# Fitting a nanobody to a DUF3253 protein

An exposed protein face poses a chemical problem: a binder has to cover its greasy side chains without stranding nearby polar groups that were content in water. The site here, on a DUF3253 domain-containing protein from Novosphingobium, mixes aromatic and aliphatic residues on strands and loops with charged neighbors. All structures and binding effects below are computed, and none is measured.

Target sequence: MKVDQRGARSEIVVDAELVNWMLVRDIDPFDHAKVRVRLAGQILKDRLGRFADRSWIITSPVRSRRHLIAAGAVVRTHGSTYRLLRRSDREDLELD

Starting nanobody: EVQLVESGGGLVQAGGSLRLSCVASGITISGDTMAWYRQPPGNERDWVATIYESLIFYADSVKGRFTVSRDNAKNTLYLQMNSLEPEDTATYYCWDGKGNIWGQGTLVTVSS

A model of the two together, with the target as the first chain:
Amino acid sequence: MKVDQRGARSEIVVDAELVNWMLVRDIDPFDHAKVRVRLAGQILKDRLGRFADRSWIITSPVRSRRHLIAAGAVVRTHGSTYRLLRRSDREDLELD
Amino acid sequence: EVQLVESGGGLVQAGGSLRLSCVASGITISGDTMAWYRQPPGNERDWVATIYESLIFYADSVKGRFTVSRDNAKNTLYLQMNSLEPEDTATYYCWDGKGNIWGQGTLVTVSS
């Protein structure tokens, strides 16, 4: 069964995959209640040919709900859509 | 016009050091994801290092030998390369992720 928050779409275009990914909490220095979440990870199969495989990248902020950020999930950022593979053994990061 | 211009390449003996510079114009690099890549003669472009704020990632082949830093006042990204080996011979490129902008490259040749 395909689960989509809108329920209408049958296909999602994935721009690239991320392996060894982790969350990066990007805290607004003027309002600590405003936290944006980004992903850091090694990119694979970049559809647009921008990056060599296994380059480390840091994405634009995630658009999706945080409860959907897990291995196997497809996550939309403001810039691209990523399939998440194995999560990093490293701790999630926080920027201030 | 947005530009990235690399410099500092040259011929160096194995075991030596070089510092590469990447000067940005037309864009402010503070807050951007930036990276160094290299292309060895006759080979594909390889990833070297990525920096975003305080986060820095290195390829395994350069860890402990190369250091990335950024001077926001000079709008410049640096790559300090120590303990150079012949296999580090390549054209080195700077990349800015905001605009997907590449520099022209600077050649590093490491002789034995």
């Amino acid at each position: 069964m395909k689960v989509d928050q809108r329920g209408a779409r049958s296909e999602i275009v994935v721009d690239a995959e991320l392996v060894n990914w982790m969350l990066v909490r990007d805290i607004d220095p003027f309002d600590h209640a405003k936290v944006r979440v980004r992903l850091a990870g090694q990119i694979l199969k970049d559809r647009l040919g921008r990056f060599a495989d296994r380059s480390w990248i840091i994405t634009s902020p995630v658009r999706s709900r945080r409860h959907l950020i897990a291995a196997g999930a497809v996550v939309r950022t403001h810039g691209s859509t990523y399939r998440l593979l194995r999560r990093s053994d490293r701790e999630d990061l926080e920027l201030d | 016009e947005v530009q990235l211009v690399e410099s500092g390449g040259g011929l160096v003996q194995a075991g030596g050091s070089l510092r590469l510079s990447c000067v940005a114009s037309g864009i402010t690099i503070s807050g951007d994801t930036m990276a160094w890549y290299r292309q060895p003669p006759g080979n594909e472009r390889d990833w070297v290092a990525t920096i975003y704020e305080s986060l820095i990632f290195y390829a395994d082949s350069v860890k402990g030998r190369f250091t990335v830093s950024r001077d926001n006042a000079k709008n410049t990204l640096y790559l300090q390369m120590n303990s150079l080996e012949p296999e580090d011979t390549a054209t080195y490129y700077c990349w800015d992720g905001k605009g997907n902008i590449w520099g022209q490259g600077t050649l590093v040749t490491v002789s034995s």

Numbering is sequential along each chain, with no antibody scheme applied. Each variant is made from the running best and compared with it, beginning with the starting nanobody.

## CDR2 and its neighbors

If F57N went into the binder, would the complex be more or less stable? Prediction: much less stable. In CDR2, F57 lies against target A40, W56, I58 and R90. With asparagine there, no reliable pose emerges, probably because a small polar amide cannot cover this largely greasy patch.

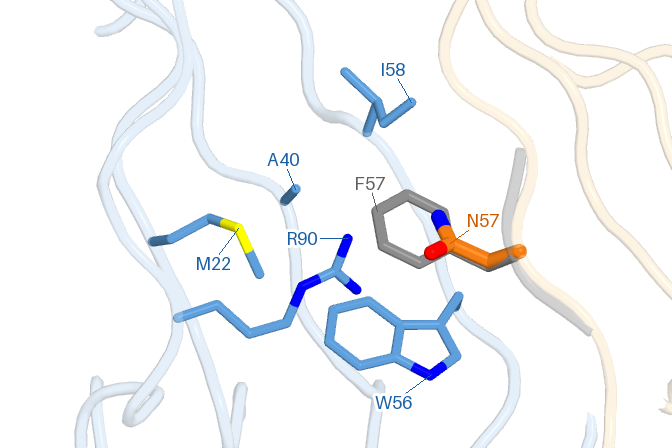
F57N overlaid on the earlier pose near target A40, W56 and I58, with the old side chain gray, the new one orange and target residues blue. Throughout, dashed lines are the polar contacts of just the one model drawn; a bond that most other predictions lack is treated as absent in the text.

After T50V/L55W/F57V, how well does this binder bind? Prediction: probably far less well than before. Binder T50 hydrogen-bonds to the backbone of target W56, which a valine side chain cannot do. Binder L55, nestled among target V24, I58, L93 and L95, grows bulkier while position 57 shrinks. The placement becomes uncertain, and any of the three edits could be responsible.

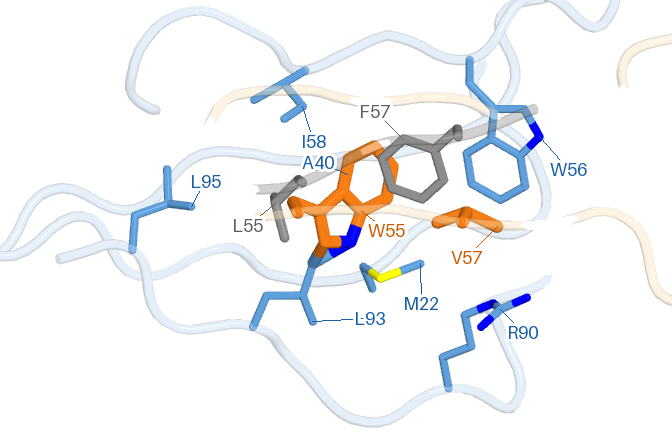
L55W and F57V near target W56, I58, L93 and L95.

Give a verdict on T33L/Y52L/E53L: tighter, looser, or the same binding? Prediction: much looser. In CDR1, T33 only grazes target I58, while CDR2's E53 rests on target L95. Binder Y52 touches both and hydrogen-bonds to target D26 and R38. Leucine cannot supply those bonds, which may help explain why no convincing pose forms.

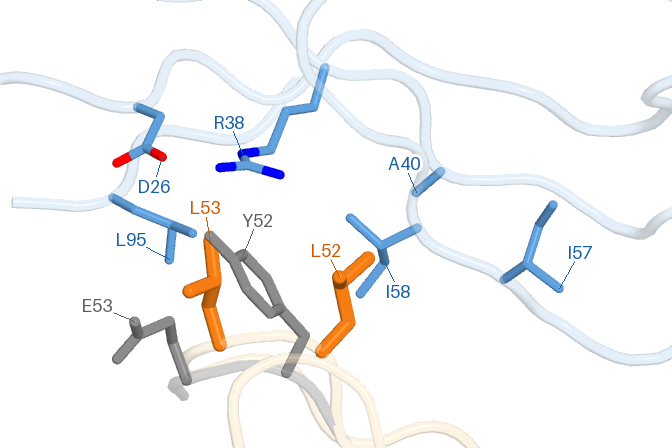
Y52L and E53L overlaid on the earlier pose near target D26, R38 and L95.

Does the S54G variant lose affinity for the target? Prediction: yes, affinity is lost. Binder S54 just brushes target L95, and glycine makes no lasting contact. So slight a touch hardly explains the loss, though glycine may also make CDR2 floppier.

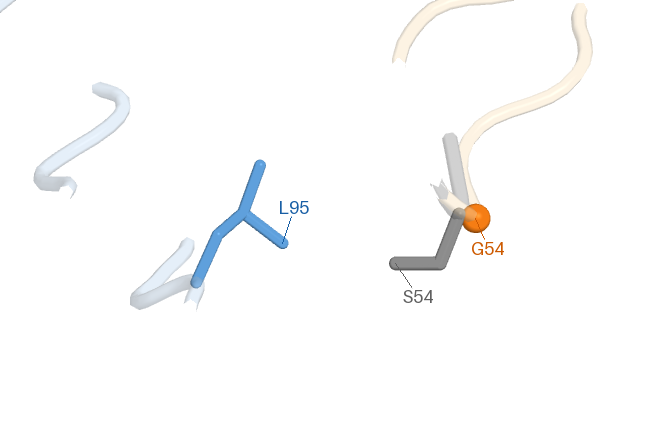
S54G beside target L95.

## CDR1 and the adjoining loops

Does T33M strengthen the binder's hold on the target? Prediction: yes, greatly. Where threonine scarcely reaches target I58, methionine settles against target F51, I57 and I58. Its long, flexible, nonpolar side chain probably fills space that threonine leaves empty. This variant becomes the running best, and M33 is carried forward.

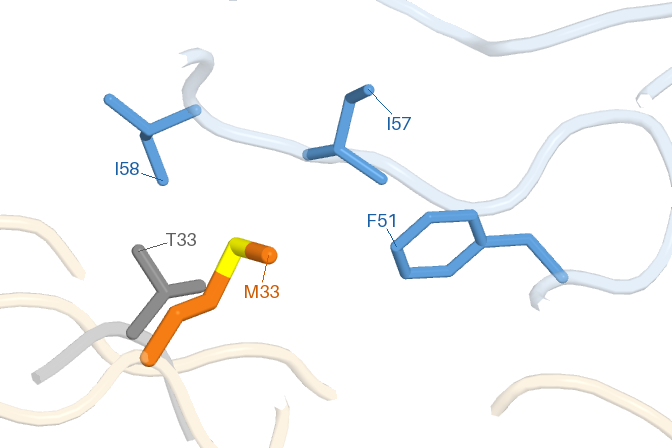
T33M among target F51, I57 and I58.

If M33D/E53L/G97R went in, would the complex be more or less stable? Prediction: much less stable. Aspartate gives up methionine's packing and only skims target I58, while binder L53 keeps the contact with target L95. In CDR3, R97 gains a hydrogen bond to the target's I58 backbone but brings positive charge close to target R50. Binder L55 picks up target I58, and binder T50 stops packing against target W56. Lost nonpolar cover and charge repulsion are both plausible costs.

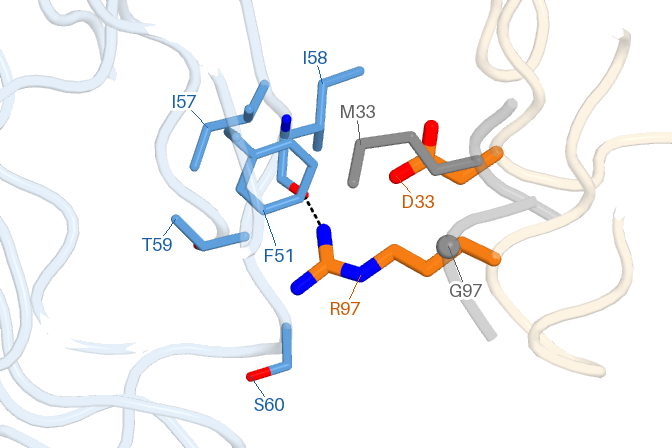
M33D and G97R near target F51, I57 and I58.

## Around target W56, I58 and L95

After F57Y, how well does this binder bind? Prediction: probably far less well than before. In the running best, F57 sits among target A40, W56, I58 and L93. Tyrosine adds only a hydroxyl, yet the binder finds no dependable pose. Together with F57N, this suggests a snug spot that tolerates polar groups poorly.

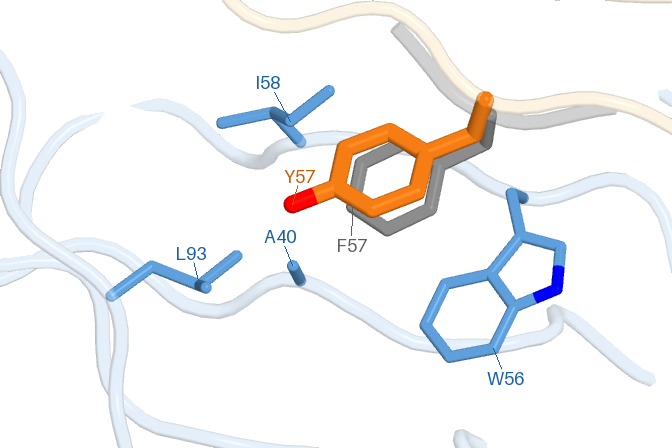
F57Y overlaid on the earlier pose near target A40, W56, I58 and L93.

Is binding tighter, looser, or the same with T50R/Y52F/F57W? Prediction: looser. The binder adopts a different pose. Its arginine at 50 trades the backbone bond to target W56 for a salt bridge with target D96 and contact with L95. Binder F52 leaves target R38, I58 and L95 for M22, W56, R90 and L93, while binder W57 lies on target I58 and L95. The new contacts apparently fail to repay those given up.

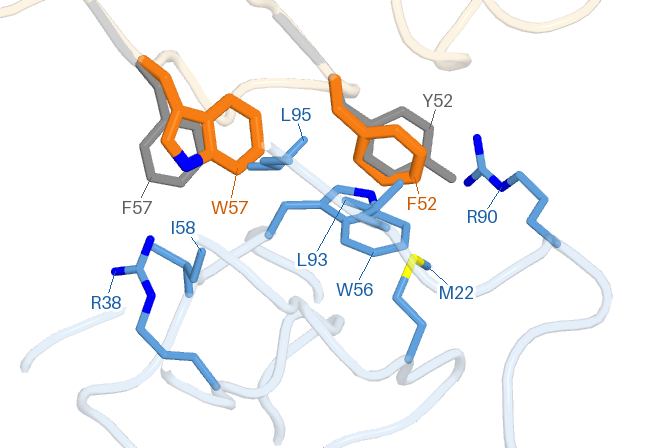
Y52F and F57W, with the old binder overlaid on the new pose, near target W56, I58 and L95.

Does the T50S/Y52K/L55P variant lose affinity? Prediction: yes, a great deal. No trustworthy pose remains. Serine keeps threonine's hydroxyl but lacks its methyl, lysine puts positive charge where tyrosine bonds to target R38, and proline constrains the loop where leucine meets target V24, L93 and L95. Their separate effects are unknown.

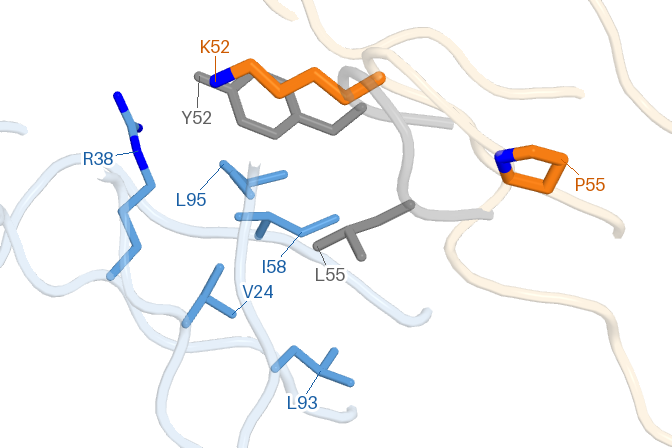
Y52K and L55P overlaid on the earlier pose near target V24, R38 and L95.

Does T50V/Y52K/F57G strengthen the binder's hold? Prediction: no, binding gets much weaker. These edits remove the hydroxyl that bonds to target W56 and the rings on either side of target I58. With so much stripped away, it is unsurprising that the model cannot place the binder with confidence.

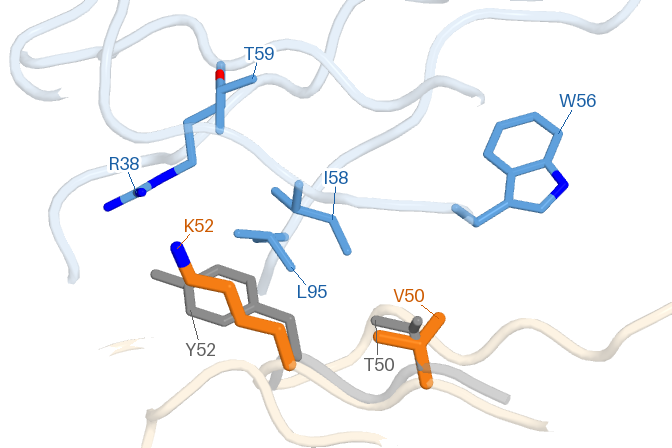
Y52K and T50V overlaid on the earlier pose near target R38, W56 and I58.

Would Y52L/L55Y/F57I make the complex more or less stable? Prediction: much less stable. The pose shifts. Binder Y55 takes up tyrosine's old role, hydrogen-bonding to target R38 as well as D26, but binder L52 retains only target I58, and binder I57 loses target W56 and L93. Salt bridges form from binder E53 to target R38 and from binder D60 to target R90, while framework residues Y37 and W47 let go of target S55. Extra polar contacts seem a poor exchange for the original fit.

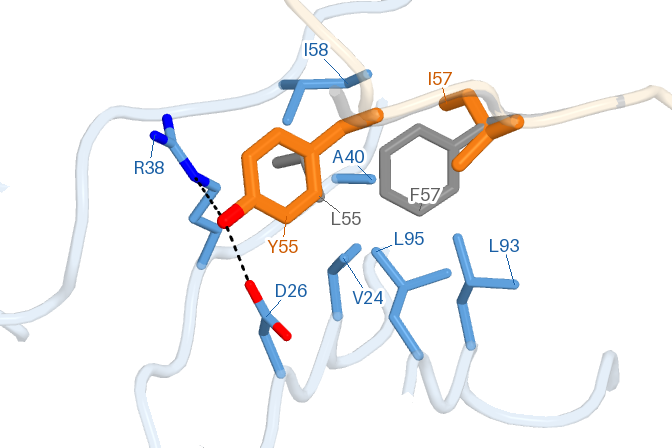
L55Y and F57I, with the old binder overlaid on the new pose, near target D26, R38 and I58.

After Y52Q, how well does this binder bind? Prediction: probably far less well than before. Glutamine can hydrogen-bond, but it lacks the flat ring that tyrosine lays against target R38, I58 and L95. The pose becomes unreliable with this edit alone, suggesting that hydrogen-bonding ability is not enough here.

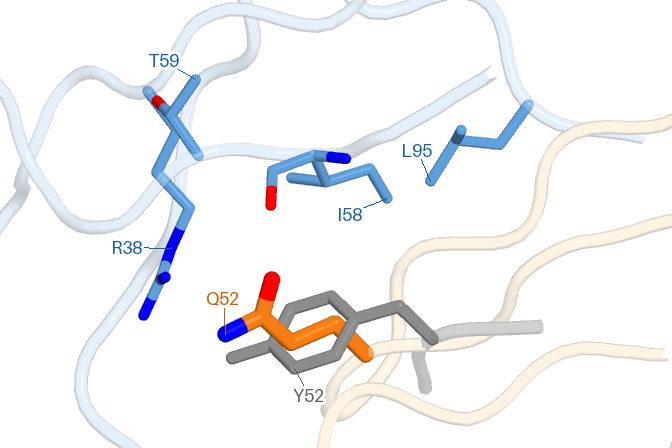
Y52Q near target R38, I58 and L95.

Give a verdict on T50N/E53T/L55I: tighter, looser, or the same? Prediction: much looser. The edits look mild, but they reshape the binder's contact with target W56 and put branching next to the backbone at two positions facing target L95. No clear pose results, leaving the cause unresolved.

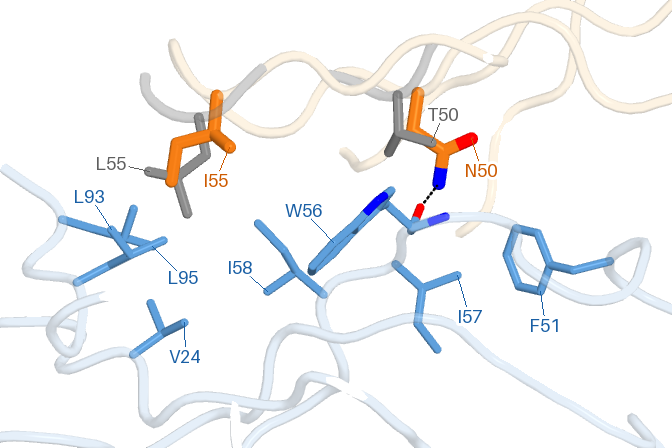
L55I and T50N near target V24, W56, L93 and L95.

Does the M33F/L55R/N100Y variant lose affinity? Prediction: yes, heavily. A rigid ring replaces the pliable methionine against target F51, I57 and I58, and a charge replaces leucine among target V24, L93 and L95. CDR3's N100 has only a glancing contact with target R50 to lose. The variant has no settled pose, perhaps because of the first two edits.

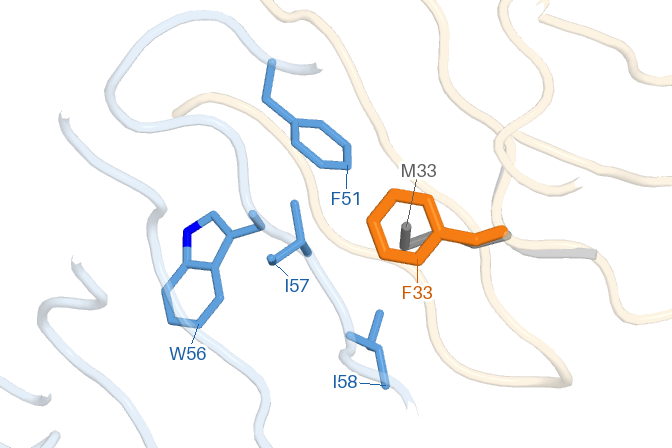
M33F overlaid on the earlier pose near target F51, I57 and I58.

Does Y52F/L55R/F57L strengthen the binder's hold? Prediction: no, binding gets much weaker. Position 52 loses the hydroxyl that bonds to target R38, position 57 loses its ring beside target W56, and arginine again faces the target's leucines. Burying that charge is likely costly, though it is not tested alone, and the docking is left uncertain.

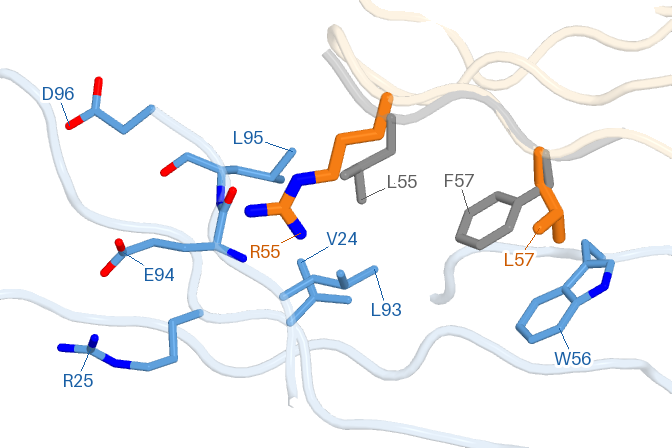
L55R and F57L overlaid on the earlier pose near target W56, L93 and L95.

## CDR3 and target F51

If W95Y/G97M/G99N went in, would the complex be more or less stable? Prediction: more stable. Binder Y95 keeps tryptophan's contact with target F51, and M97 adds another where glycine has none. Binder N99, like its predecessor, makes no steady contact, and M33 stops touching target F51. Enclosing that ring with CDR3 may be the benefit, though no edit is isolated. All three are carried forward in the new running best.

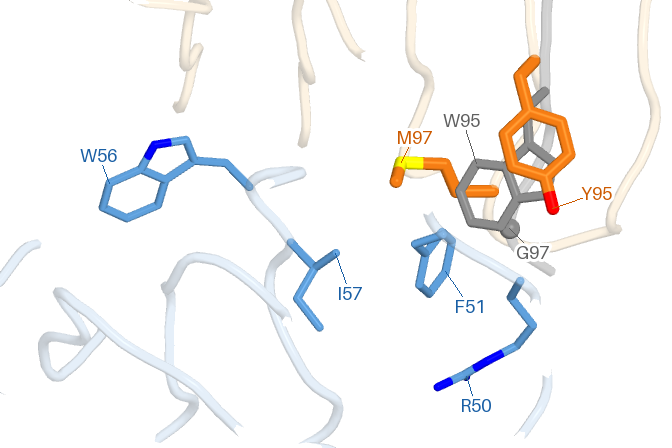
W95Y and G97M near target R50 and F51.

After L55G/F57Y/Y95D, how well does this binder bind? Prediction: probably far less well than before. Glycine removes the side chain that meets the target's leucines, aspartate puts a charge where a ring rests on target F51, and F57Y is already unfavorable by itself. No credible pose is found.

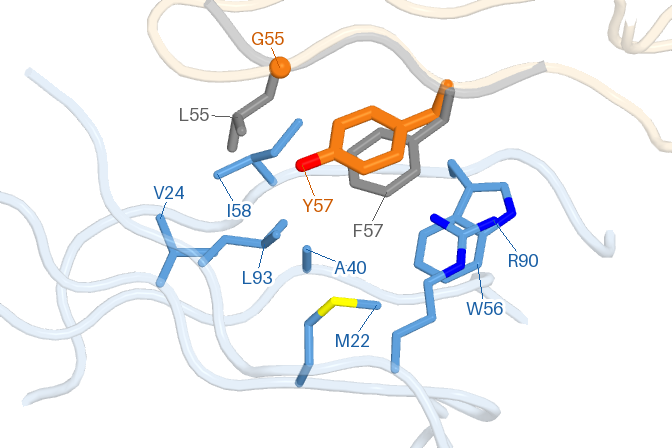
F57Y and L55G overlaid on the earlier pose near target V24, W56 and L93.

## CDR2 and the target's tail

Is binding tighter, looser, or the same with E53I/S54Q/I56T? Prediction: tighter. Serine at 54 only brushes target E94, L95 and D96. Glutamine reaches farther, hydrogen-bonding to the backbones of E94 and D96 and to the D96 side chain, and lying against L95 and D96. Binder I53 keeps the contact with target L95, while position 56 still has no steady partner. Binder Y52 stops packing against target R38, and binder L55 leaves target V24. Glutamine's bonds plausibly outweigh these losses, but the gain belongs to the three edits together. They are carried forward as the running best.

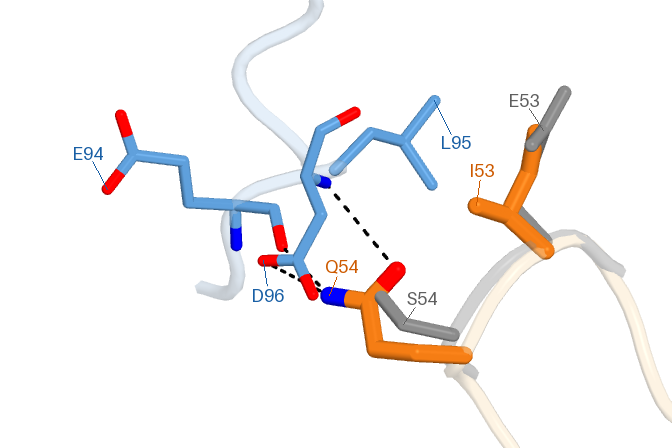
S54Q and E53I beside target E94, L95 and D96.

Does the Q54A/L55A/F57L variant lose affinity? Prediction: yes, a great deal. Alanines remove glutamine's bonds to the target's tail and trim the side chain lying on target L93 and L95, while leucine replaces the ring against target W56 and I58. The binder no longer docks convincingly, and the running best stands.

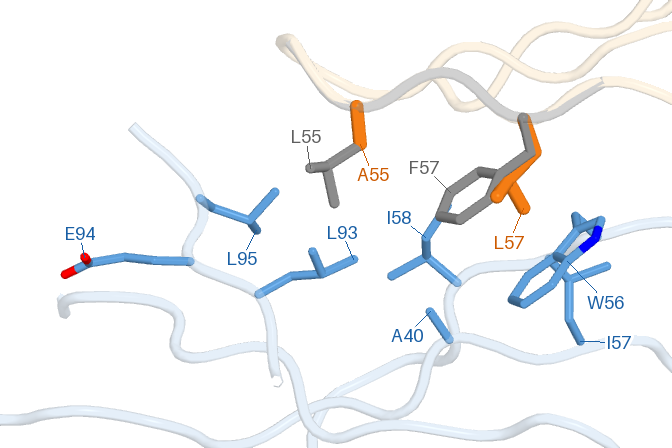
F57L and L55A overlaid on the earlier pose near target W56, I58, L93 and L95.

## What this target wants

The overall best design carries T33M/E53I/S54Q/I56T/W95Y/G97M/G99N. It has a confidently modelled interface and is predicted to bind far better than the start.

Final nanobody: EVQLVESGGGLVQAGGSLRLSCVASGITISGDMMAWYRQPPGNERDWVATIYIQLTFYADSVKGRFTVSRDNAKNTLYLQMNSLEPEDTATYYCYDMKNNIWGQGTLVTVSS

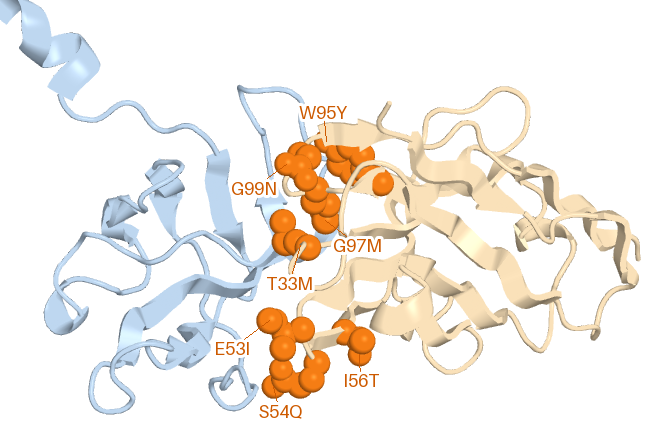
The final complex, with the target pale blue, the binder pale orange and side chains that differ from the start as orange spheres.

The predictions favor well-fitted nonpolar cover, edged with hydrogen bonds to the target's backbone. Single edits give the clearest evidence: flexible methionine at binder 33 against target I57 and I58, phenylalanine at 57 against target W56, I58 and L93, and tyrosine at 52 over target I58 and L95. That tyrosine no longer bonds to target R38 in the final model, so its ring may matter most.

Combined edits support binder Y95 and M97 around target F51, with Y95 also bonding to the target's R50 backbone in the final model. At the target's tail, they support nonpolar I53 and L55 and a long hydrogen-bonding side chain, Q54. Binder T50 keeps its backbone bond to target W56, and every variant replacing it fares worse. Framework Y37 and W47, never edited, hold target S55, with W47 also against W56.

The predictions disfavor polar groups at binder 57, loss of the ring at 52 and glycine at 54. Less directly, they argue against charges facing the greasy patches or positive charge near target R50, and against gaining salt bridges at the cost of the original pose.